Nanobody mutants against a bacterial nucleotidyltransferase domain

A tryptophan on a helix, beside a strand and among several acidic side chains, marks this site on a bacterial nucleotidyltransferase domain-containing protein. The binder is a 122-residue nanobody, numbered sequentially along its chain. All structures and binding effects here are computed, not measured, and may be mistaken.

Target sequence: MIPATGKTQVERVVRAFAEELVKRLGGQIYEVIWYGSTARGDAEEESDIDVAVICQSDDAKAEDFIWTIASEFGLEHDTFLDVRVISGERFYGEWGQLSYLAEDIQKEGIPIWKRSERATATN

Starting nanobody: QVQLVESGGGLVQPGGSLRLSCAASGFTISKAVMGWYRQAPGKQRELVARFTFFGLTRYADSVKGRFTISGDNAKNTVYLQMNSLKPEDTAVYYCNAHVLRRGEYRYFEKYWGQGTQVTVSS

Predicted complex (target, then binder):
């Protein structure tokens, strides 16, 4: 945890992470959402940063690739990005309506990046 | 059930060396991101060294070239070799683990050891 870390500094880290994800994965990334205690503003000093990445696939290859990027950013910023990789099919479907985790993300999360809604809507 | 037990701290003169050990139980270190942090009185805890199961390592700038993090999977133990110690290295050193867990989704669970005191003083 950085001594001057408020929500603004954590948000900058998450936004940079989202930009890198989109740079590497393009249209495969649907949304990046910052949630949990750091987003609520009630984080402890050593709290991890919770980030949801909504993307085309949540299979093991996608998770590993995204976690590699998250590990690089966490190391660089002396923090840990605890990333949840969730497919759009699951997040926008029935799981997203019924899961406590999905409810936390959707209700309390701060959207950081979202793919174009017009492109998403036509597909 | 998860335990991280640090050892190897103590009093040492400037220029000396110490090796810290962190014995892990309840998980395998090959399934975790392992690290060493330190906290001096009145200061915030800071990263000293970390390595990931992807093979990435990072050292704080103040310890590069002097400290080396390593692991022994057979003993399930992580080490911090500290050479050329300086008074400013005086701190409580903590072992930290982000352990990969599987539930509905893969996630990391964070654990801390209780710390071991390192004092560098003439």
């Amino acid at each position: 945890m950085i001594p001057a870390t408020g929500k603004t500094q954590v948000e900058r880290v998450v936004r940079a992470f989202a930009e890198e994800l989109v740079k590497r994965l393009g249209g495969q990334i649907y949304e990046v959402i910052w949630y949990g205690s750091t987003a609520r503003g009630d984080a402890e000093e050593e709290s991890d940063i919770d980030v949801a990445v909504i993307c085309q696939s949540d299979d093991a290859k996608a998770e590993d690739f995204i976690w590699t990027i998250a590990s690089e950013f966490g190391l660089e910023h002396d923090t840990f990005l605890d990333v949840r990789v969730i497919s759009g099919e699951r997040f926008y479907g029935e799981w997203g309506q019924l899961s406590y985790l999905a409810e936390d993300i959707q209700k309390e999360g701060i959207p950081i990046w979202k793919r174009s809604e017009r492109a998403t809507a036509t597909n | 059930q998860v335990q991280l037990v640090e050892s190897g701290g103590g009093l040492v003169q400037p220029g000396g060396s110490l090796r810290l050990s962190c014995a892990a139980s309840g998980f395998t270190i090959s399934k975790a991101v392992m690290g060493w942090y330190r906290q001096a009185p009145g200061k915030q805890r800071e990263l000293v060294a970390r390595f990931t199961f992807f093979g990435l390592t990072r050292y704080a700038d103040s310890v590069k070239g002097r400290f080396t993090i390593s692991g022994d999977n057979a003993k399930n133990t992580v080490y911090l070799q500290m050479n050329s110690l300086k008074p400013e290295d005086t701190a409580v050193y903590y072992c930290n683990a982000h352990v990969l867990r599987r539930g509905e989704y893969r996630y990391f669970e964070k654990y801390w050891g209780q710390g071991t005191q390192v004092t560098v003083s003439s």

Each mutant is made from the incumbent, the best design so far, and compared with it. Mutations are always in the nanobody.

Mutant 1. Histidine 98 to valine alters CDR3 in the starting design, which has no reliable docking position. Computed binding goes down. The mutant cannot be placed either, so contacts offer no explanation.

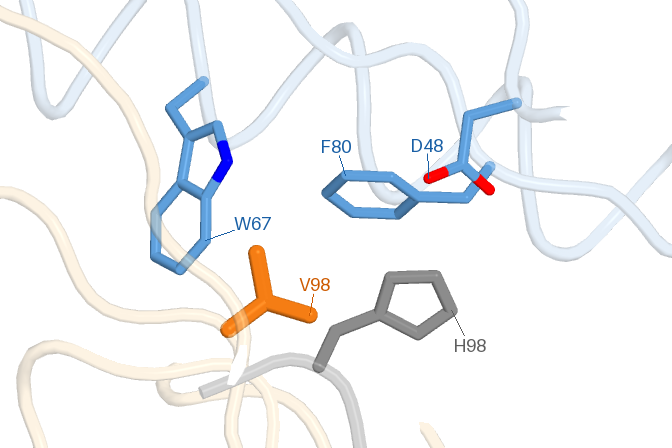
Histidine 98 to valine near target Asp48, Trp67 and Phe80, with the old side chain gray, the new one orange and target residues blue. Only one of the repeated predictions is pictured each time, with dashes for its possible hydrogen bonds; the text goes by what most predictions agree on, which may be fewer bonds.

Mutant 2. Phenylalanine 54 to serine in CDR2 comes with arginine 106 to leucine in CDR3, neither old residue having assignable contacts. Predicted affinity is far higher, and this becomes the incumbent. Ser54 hydrogen-bonds to target Glu72, while Leu106 lies against target Glu63 and Val85, pairing backbones with the latter. That pairing may anchor CDR3 to the strand, though neither mutation can be credited alone.

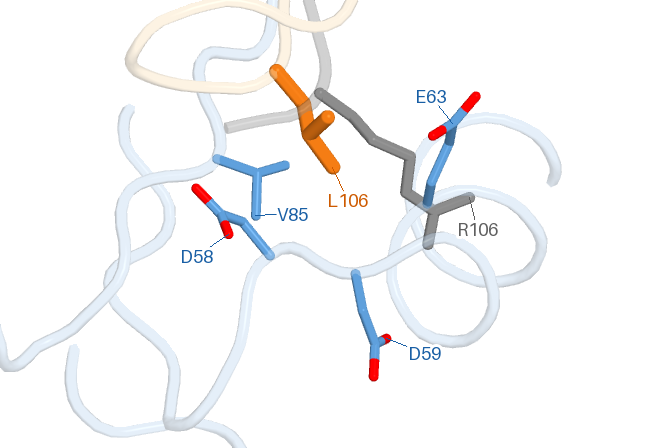
Arginine 106 to leucine near target Glu63 and Val85, with the old binder laid onto the new pose.

Mutant 3. Arginine 50 to asparagine and leucine 106 to glycine are combined. In CDR2, Arg50 rests on target Leu75 and hydrogen-bonds to the Thr79 backbone; Leu106 touches target Glu63 and Val85. The pair scores below the incumbent. Asn50 only grazes target Leu75, and Gly106 keeps the backbone bond without the packing. These losses probably outweigh a new salt bridge from binder Arg102 to target Asp64.

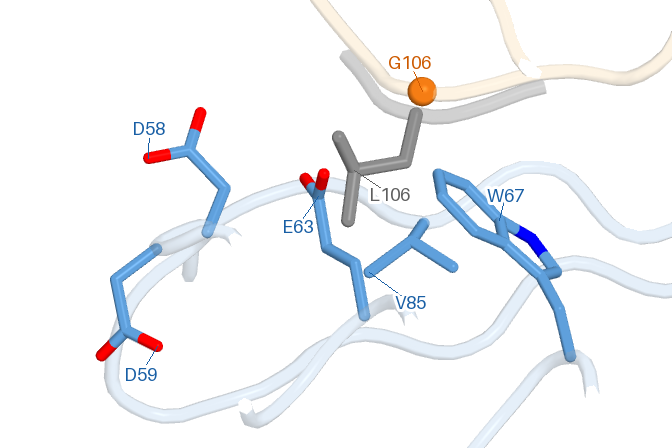
Leucine 106 to glycine near target Glu63, Trp67 and Val85.

Mutant 4. Leucine 100 to lysine changes a CDR3 residue that leans on target Trp67. Computed binding goes up, and the lysine is carried forward. It still touches Trp67 and adds a salt bridge to target Asp64, while binder Leu106 also reaches Trp67. Lysine likely suits this spot because its hydrocarbon stem can cover the ring while its charged tip meets the acid.

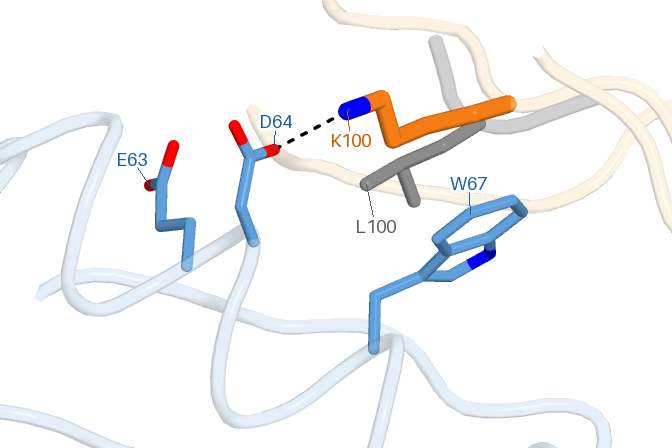
Leucine 100 to lysine beside target Glu63, Asp64 and Trp67.

Mutant 5. Phenylalanine 53 to valine and tyrosine 107 to asparagine replace a CDR2 ring on target Trp67 and Thr68 and a CDR3 ring on target Arg84. The combination is predicted to be severely damaging. No dependable pose remains, perhaps because the smaller side chains cover too little of the helix or strand.

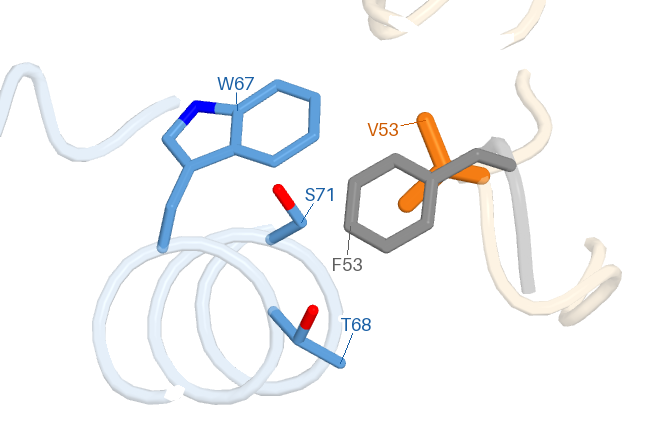
Phenylalanine 53 to valine near target Trp67, Thr68 and Ser71.

Mutant 6. Tyrosine 107 to leucine accompanies phenylalanine 108 to leucine. Tyr107 lies on target Arg84, and Phe108 contacts target Trp67, Phe80, Asp82 and Val83. Predicted affinity is much lower, and the docking becomes uncertain. Losing Tyr107 is shared with mutant 5, which suggests its ring matters, but both mutants carry a second change.

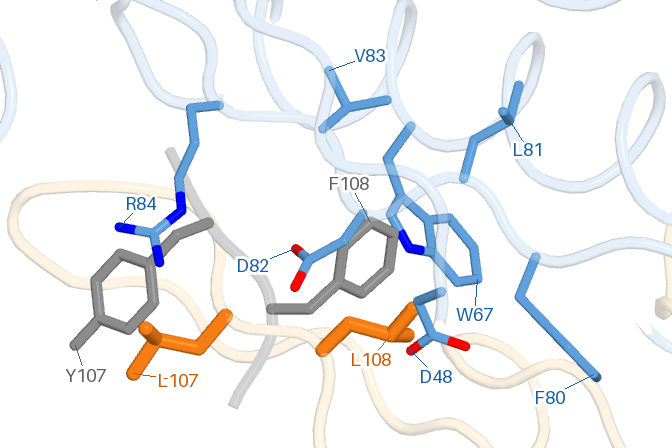
Tyrosine 107 to leucine and phenylalanine 108 to leucine, with target Trp67, Phe80, Asp82 and Arg84.

Mutant 7. Leucine 106 to tyrosine changes the residue that sits against target Glu63, Trp67 and Val85 and bonds to the Val85 backbone. Computed binding drops sharply. The nanobody has no settled position; a rigid phenol may simply not fit between helix and strand.

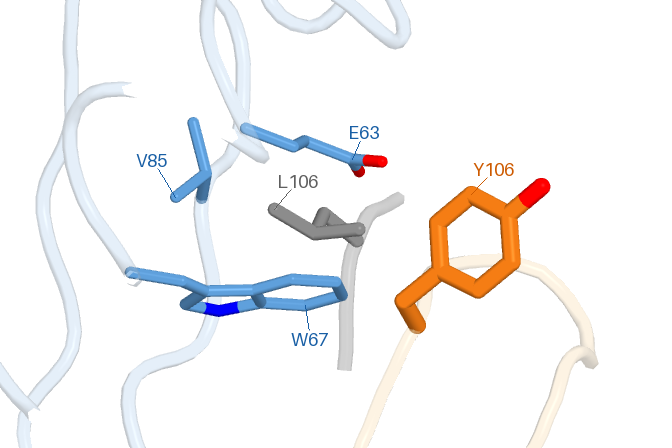
Leucine 106 to tyrosine among target Glu63, Trp67 and Val85.

Mutant 8. Tyrosine 105 to lysine is paired with leucine 106 to glycine. Tyr105 nestles among target Arg84, Ile86, Trp95 and Leu101, while Leu106 holds the adjacent Val85. This mutant scores far below the incumbent. Both new residues barely reach the target, and despite new hydrogen bonds from binder Phe108 and Lys110, binder Arg58 and Glu104 lose their polar links. Stripping neighboring hydrophobic side chains probably lets the nanobody slip.

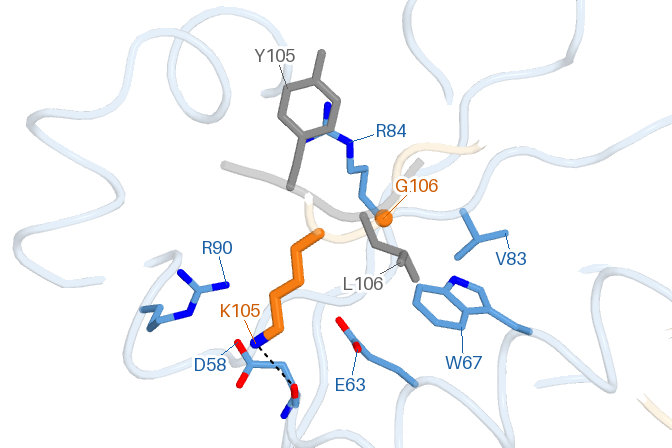
Tyrosine 105 to lysine and leucine 106 to glycine near target Trp67, Arg84 and Arg90, with the old binder laid onto the new pose.

Mutant 9. Leucine 56 to tyrosine and arginine 58 to glutamine both fall in CDR2. Leu56 touches target Glu72; Arg58 lies on target Leu75 and forms a salt bridge with Asp78. Predicted affinity is far lower. Tyr56 contacts target Glu72 and Leu75, and Gln58 stays on Leu75, but the bridge is gone. The missing charge is a plausible cause, though the bulkier tyrosine may contribute.

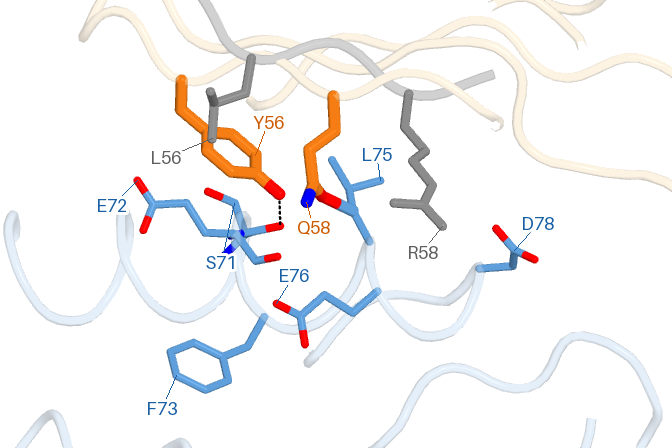
Leucine 56 to tyrosine and arginine 58 to glutamine beside target Glu72, Leu75 and Asp78.

Mutant 10. Tyrosine 105 to leucine acts alone on the ring that meets target Arg84, Ile86, Trp95 and Leu101. It is predicted to be damaging. Leu105 reaches target Arg90 but loses Leu101. Binder Lys110 gains a hydrogen bond, but Lys100 leaves target Trp67, and binder Glu104 and Leu106 lose their backbone bonds to target Arg90 and Val85. The ring seems to position the surrounding loop.

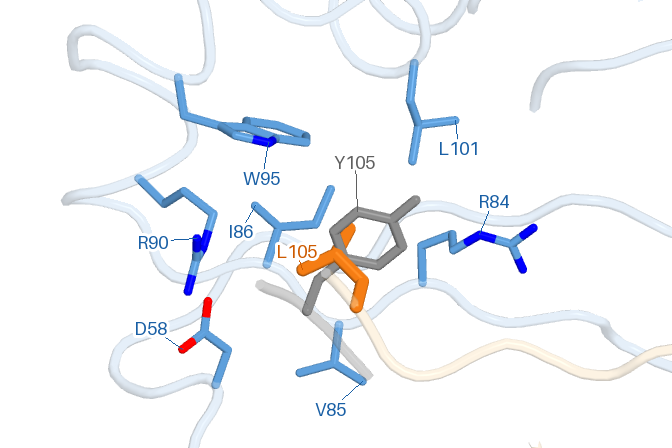
Tyrosine 105 to leucine among target Arg84, Ile86, Arg90, Trp95 and Leu101.

Mutant 11. Arginine 58 to glycine comes with glutamate 104 to proline. Arg58 engages target Leu75 and Asp78, while Glu104, in CDR3, hydrogen-bonds to target Trp95 and, through its backbone, Arg90. Computed binding goes down. Gly58 hardly contacts the target; Pro104 keeps the Arg90 bond and rests against Trp95. Losing the salt bridge may again be costly, although the milder decline suggests it does not explain all of mutant 9.

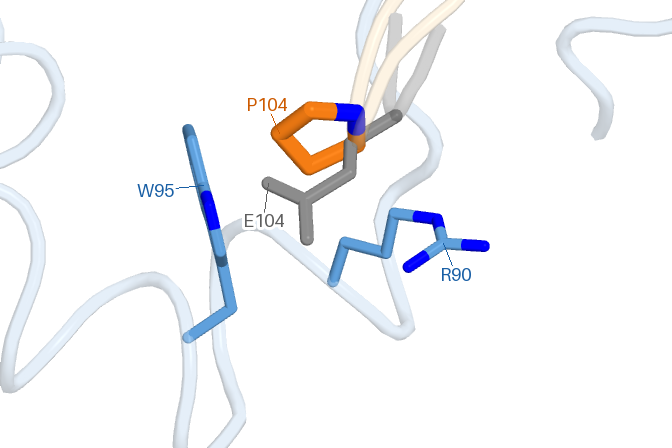
Glutamate 104 to proline beside target Arg90 and Trp95.

Mutant 12. Histidine 98 to tyrosine and lysine 110 to histidine alter both ends of CDR3. His98 touches target Phe80, and Lys110 forms salt bridges with target Asp48 and Asp82. The result scores well below the incumbent, without a credible pose. A mostly neutral histidine would serve those acids poorly, and tyrosine could crowd Phe80; the effects cannot be separated.

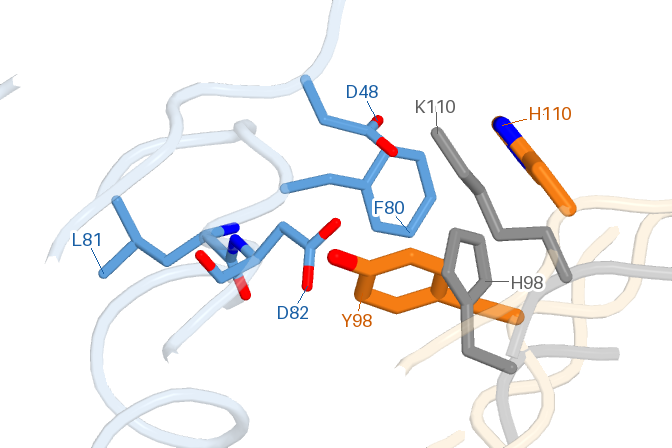
Histidine 98 to tyrosine and lysine 110 to histidine near target Asp48, Phe80 and Asp82.

Mutant 13. Phenylalanine 53 to isoleucine joins arginine 102 to asparagine. Phe53 covers target Trp67 and Thr68; Arg102, in CDR3, bonds to the target's Asp58 backbone and pairs with Glu63. Predicted affinity falls steeply. Ile53 retains only Trp67, and Asn102 makes no lasting contact, presumably being too short and lacking the charge this acidic patch attracts.

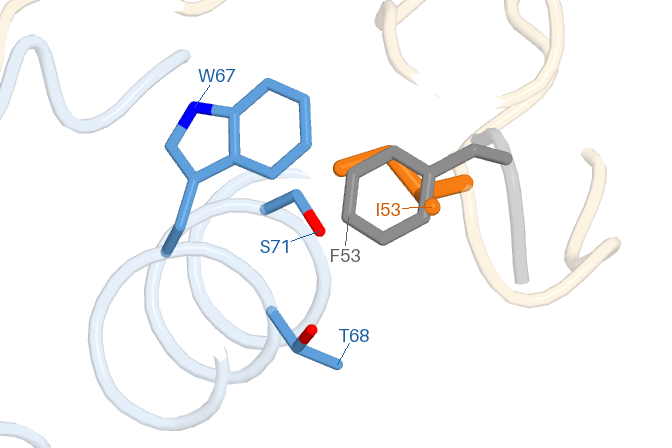
Phenylalanine 53 to isoleucine near target Trp67, Thr68 and Ser71.

Mutant 14. Phenylalanine 108 to isoleucine replaces the ring against target Trp67, Phe80, Asp82 and Val83. The mutation is predicted to be advantageous and is kept. Ile108 holds all but Asp82. Binder Val33 moves from target Phe80 to Trp67, binder Leu106 leaves Trp67, and binder Arg102 settles against target Asp58 and Glu63. A compact, β-branched residue may fit better along the strand, which adds to the suspicion that losing Tyr107 hurts mutant 6.

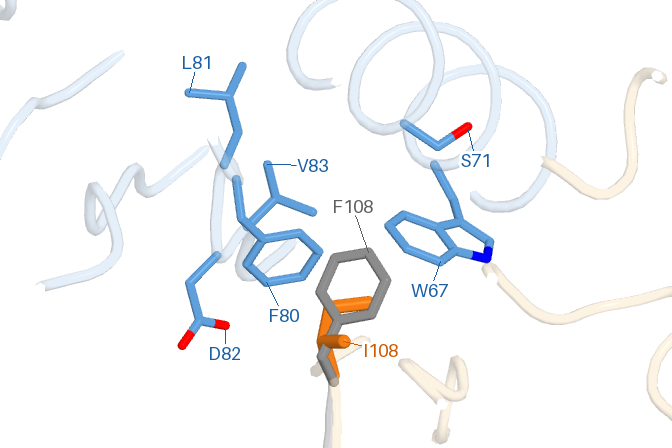
Phenylalanine 108 to isoleucine among target Trp67, Phe80, Asp82 and Val83.

Mutant 15. Lysine 31 to aspartate in CDR1 comes with threonine 52 to leucine in CDR2. Lys31 just brushes target Trp67, and Thr52 touches target Ser71 and Leu75. The pair scores above the incumbent and replaces it. Asp31 remains peripheral, whereas Leu52 spans target Trp67, Ser71 and Glu72. Binder Arg50 gains contacts with target Gly74 and Phe80, binder Val33 shifts to Leu75, and binder Phe53 leaves Trp67 and Thr68. Leucine's coverage of the helix is the likelier explanation, though it is not tested alone.

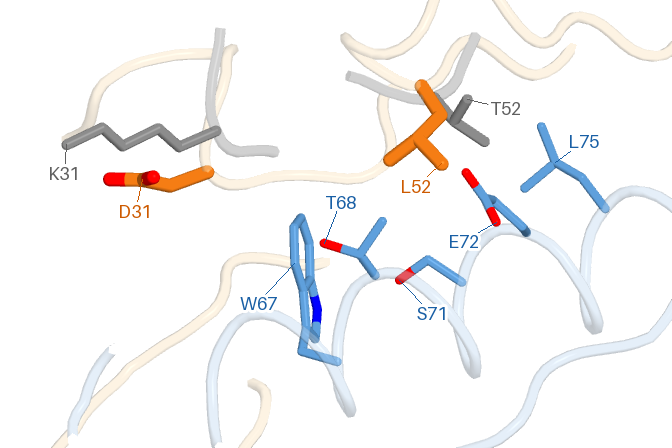
Threonine 52 to leucine and lysine 31 to aspartate, with target Trp67, Ser71, Glu72 and Leu75.

Mutant 15 is the best design overall, carrying Asp31, Leu52, Ser54, Lys100, Leu106 and Ile108. Its interface is confidently modelled, and its predicted affinity is far higher than that of the start.

Final nanobody: QVQLVESGGGLVQPGGSLRLSCAASGFTISDAVMGWYRQAPGKQRELVARFLFSGLTRYADSVKGRFTISGDNAKNTVYLQMNSLKPEDTAVYYCNAHVKRRGEYLYIEKYWGQGTQVTVSS

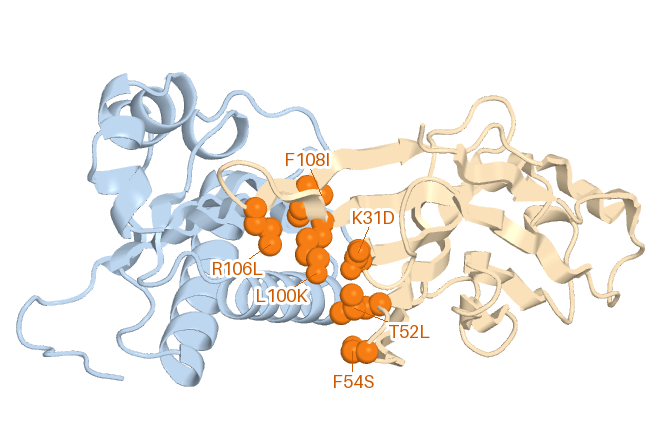
The final complex, with the target pale blue, the binder pale orange and side chains that differ from the start as orange spheres.

For this target, the predictions favor a hydrophobic center bordered by positive charges. Target Trp67 is best covered by aliphatic side chains: the binder's Leu52, Leu106, Ile108 and the stem of Lys100. Binder Leu106 also pairs backbones with target Val85, and Tyr105 suits the pocket of target Arg84, Ile86, Trp95 and Leu101. Target Phe80 is met by binder Tyr37, Arg50 and His98, and target Leu75 by binder Val33, Arg50, Leu56 and Arg58.

Around that center, the predictions favor long basic residues facing the target's acids: Lys100 for Asp64, Arg102 for Glu63 and Asp64, Lys110 for Asp48 and Asp82, and Arg58 for Asp78. Of these, only Lys100 is supported by a single mutation. The clearest changes to avoid are tyrosine at binder position 106 and leucine at 105. Paired mutations also argue against glycine at 106, shortening Arg50, removing Tyr107 or neutralizing the basic rim.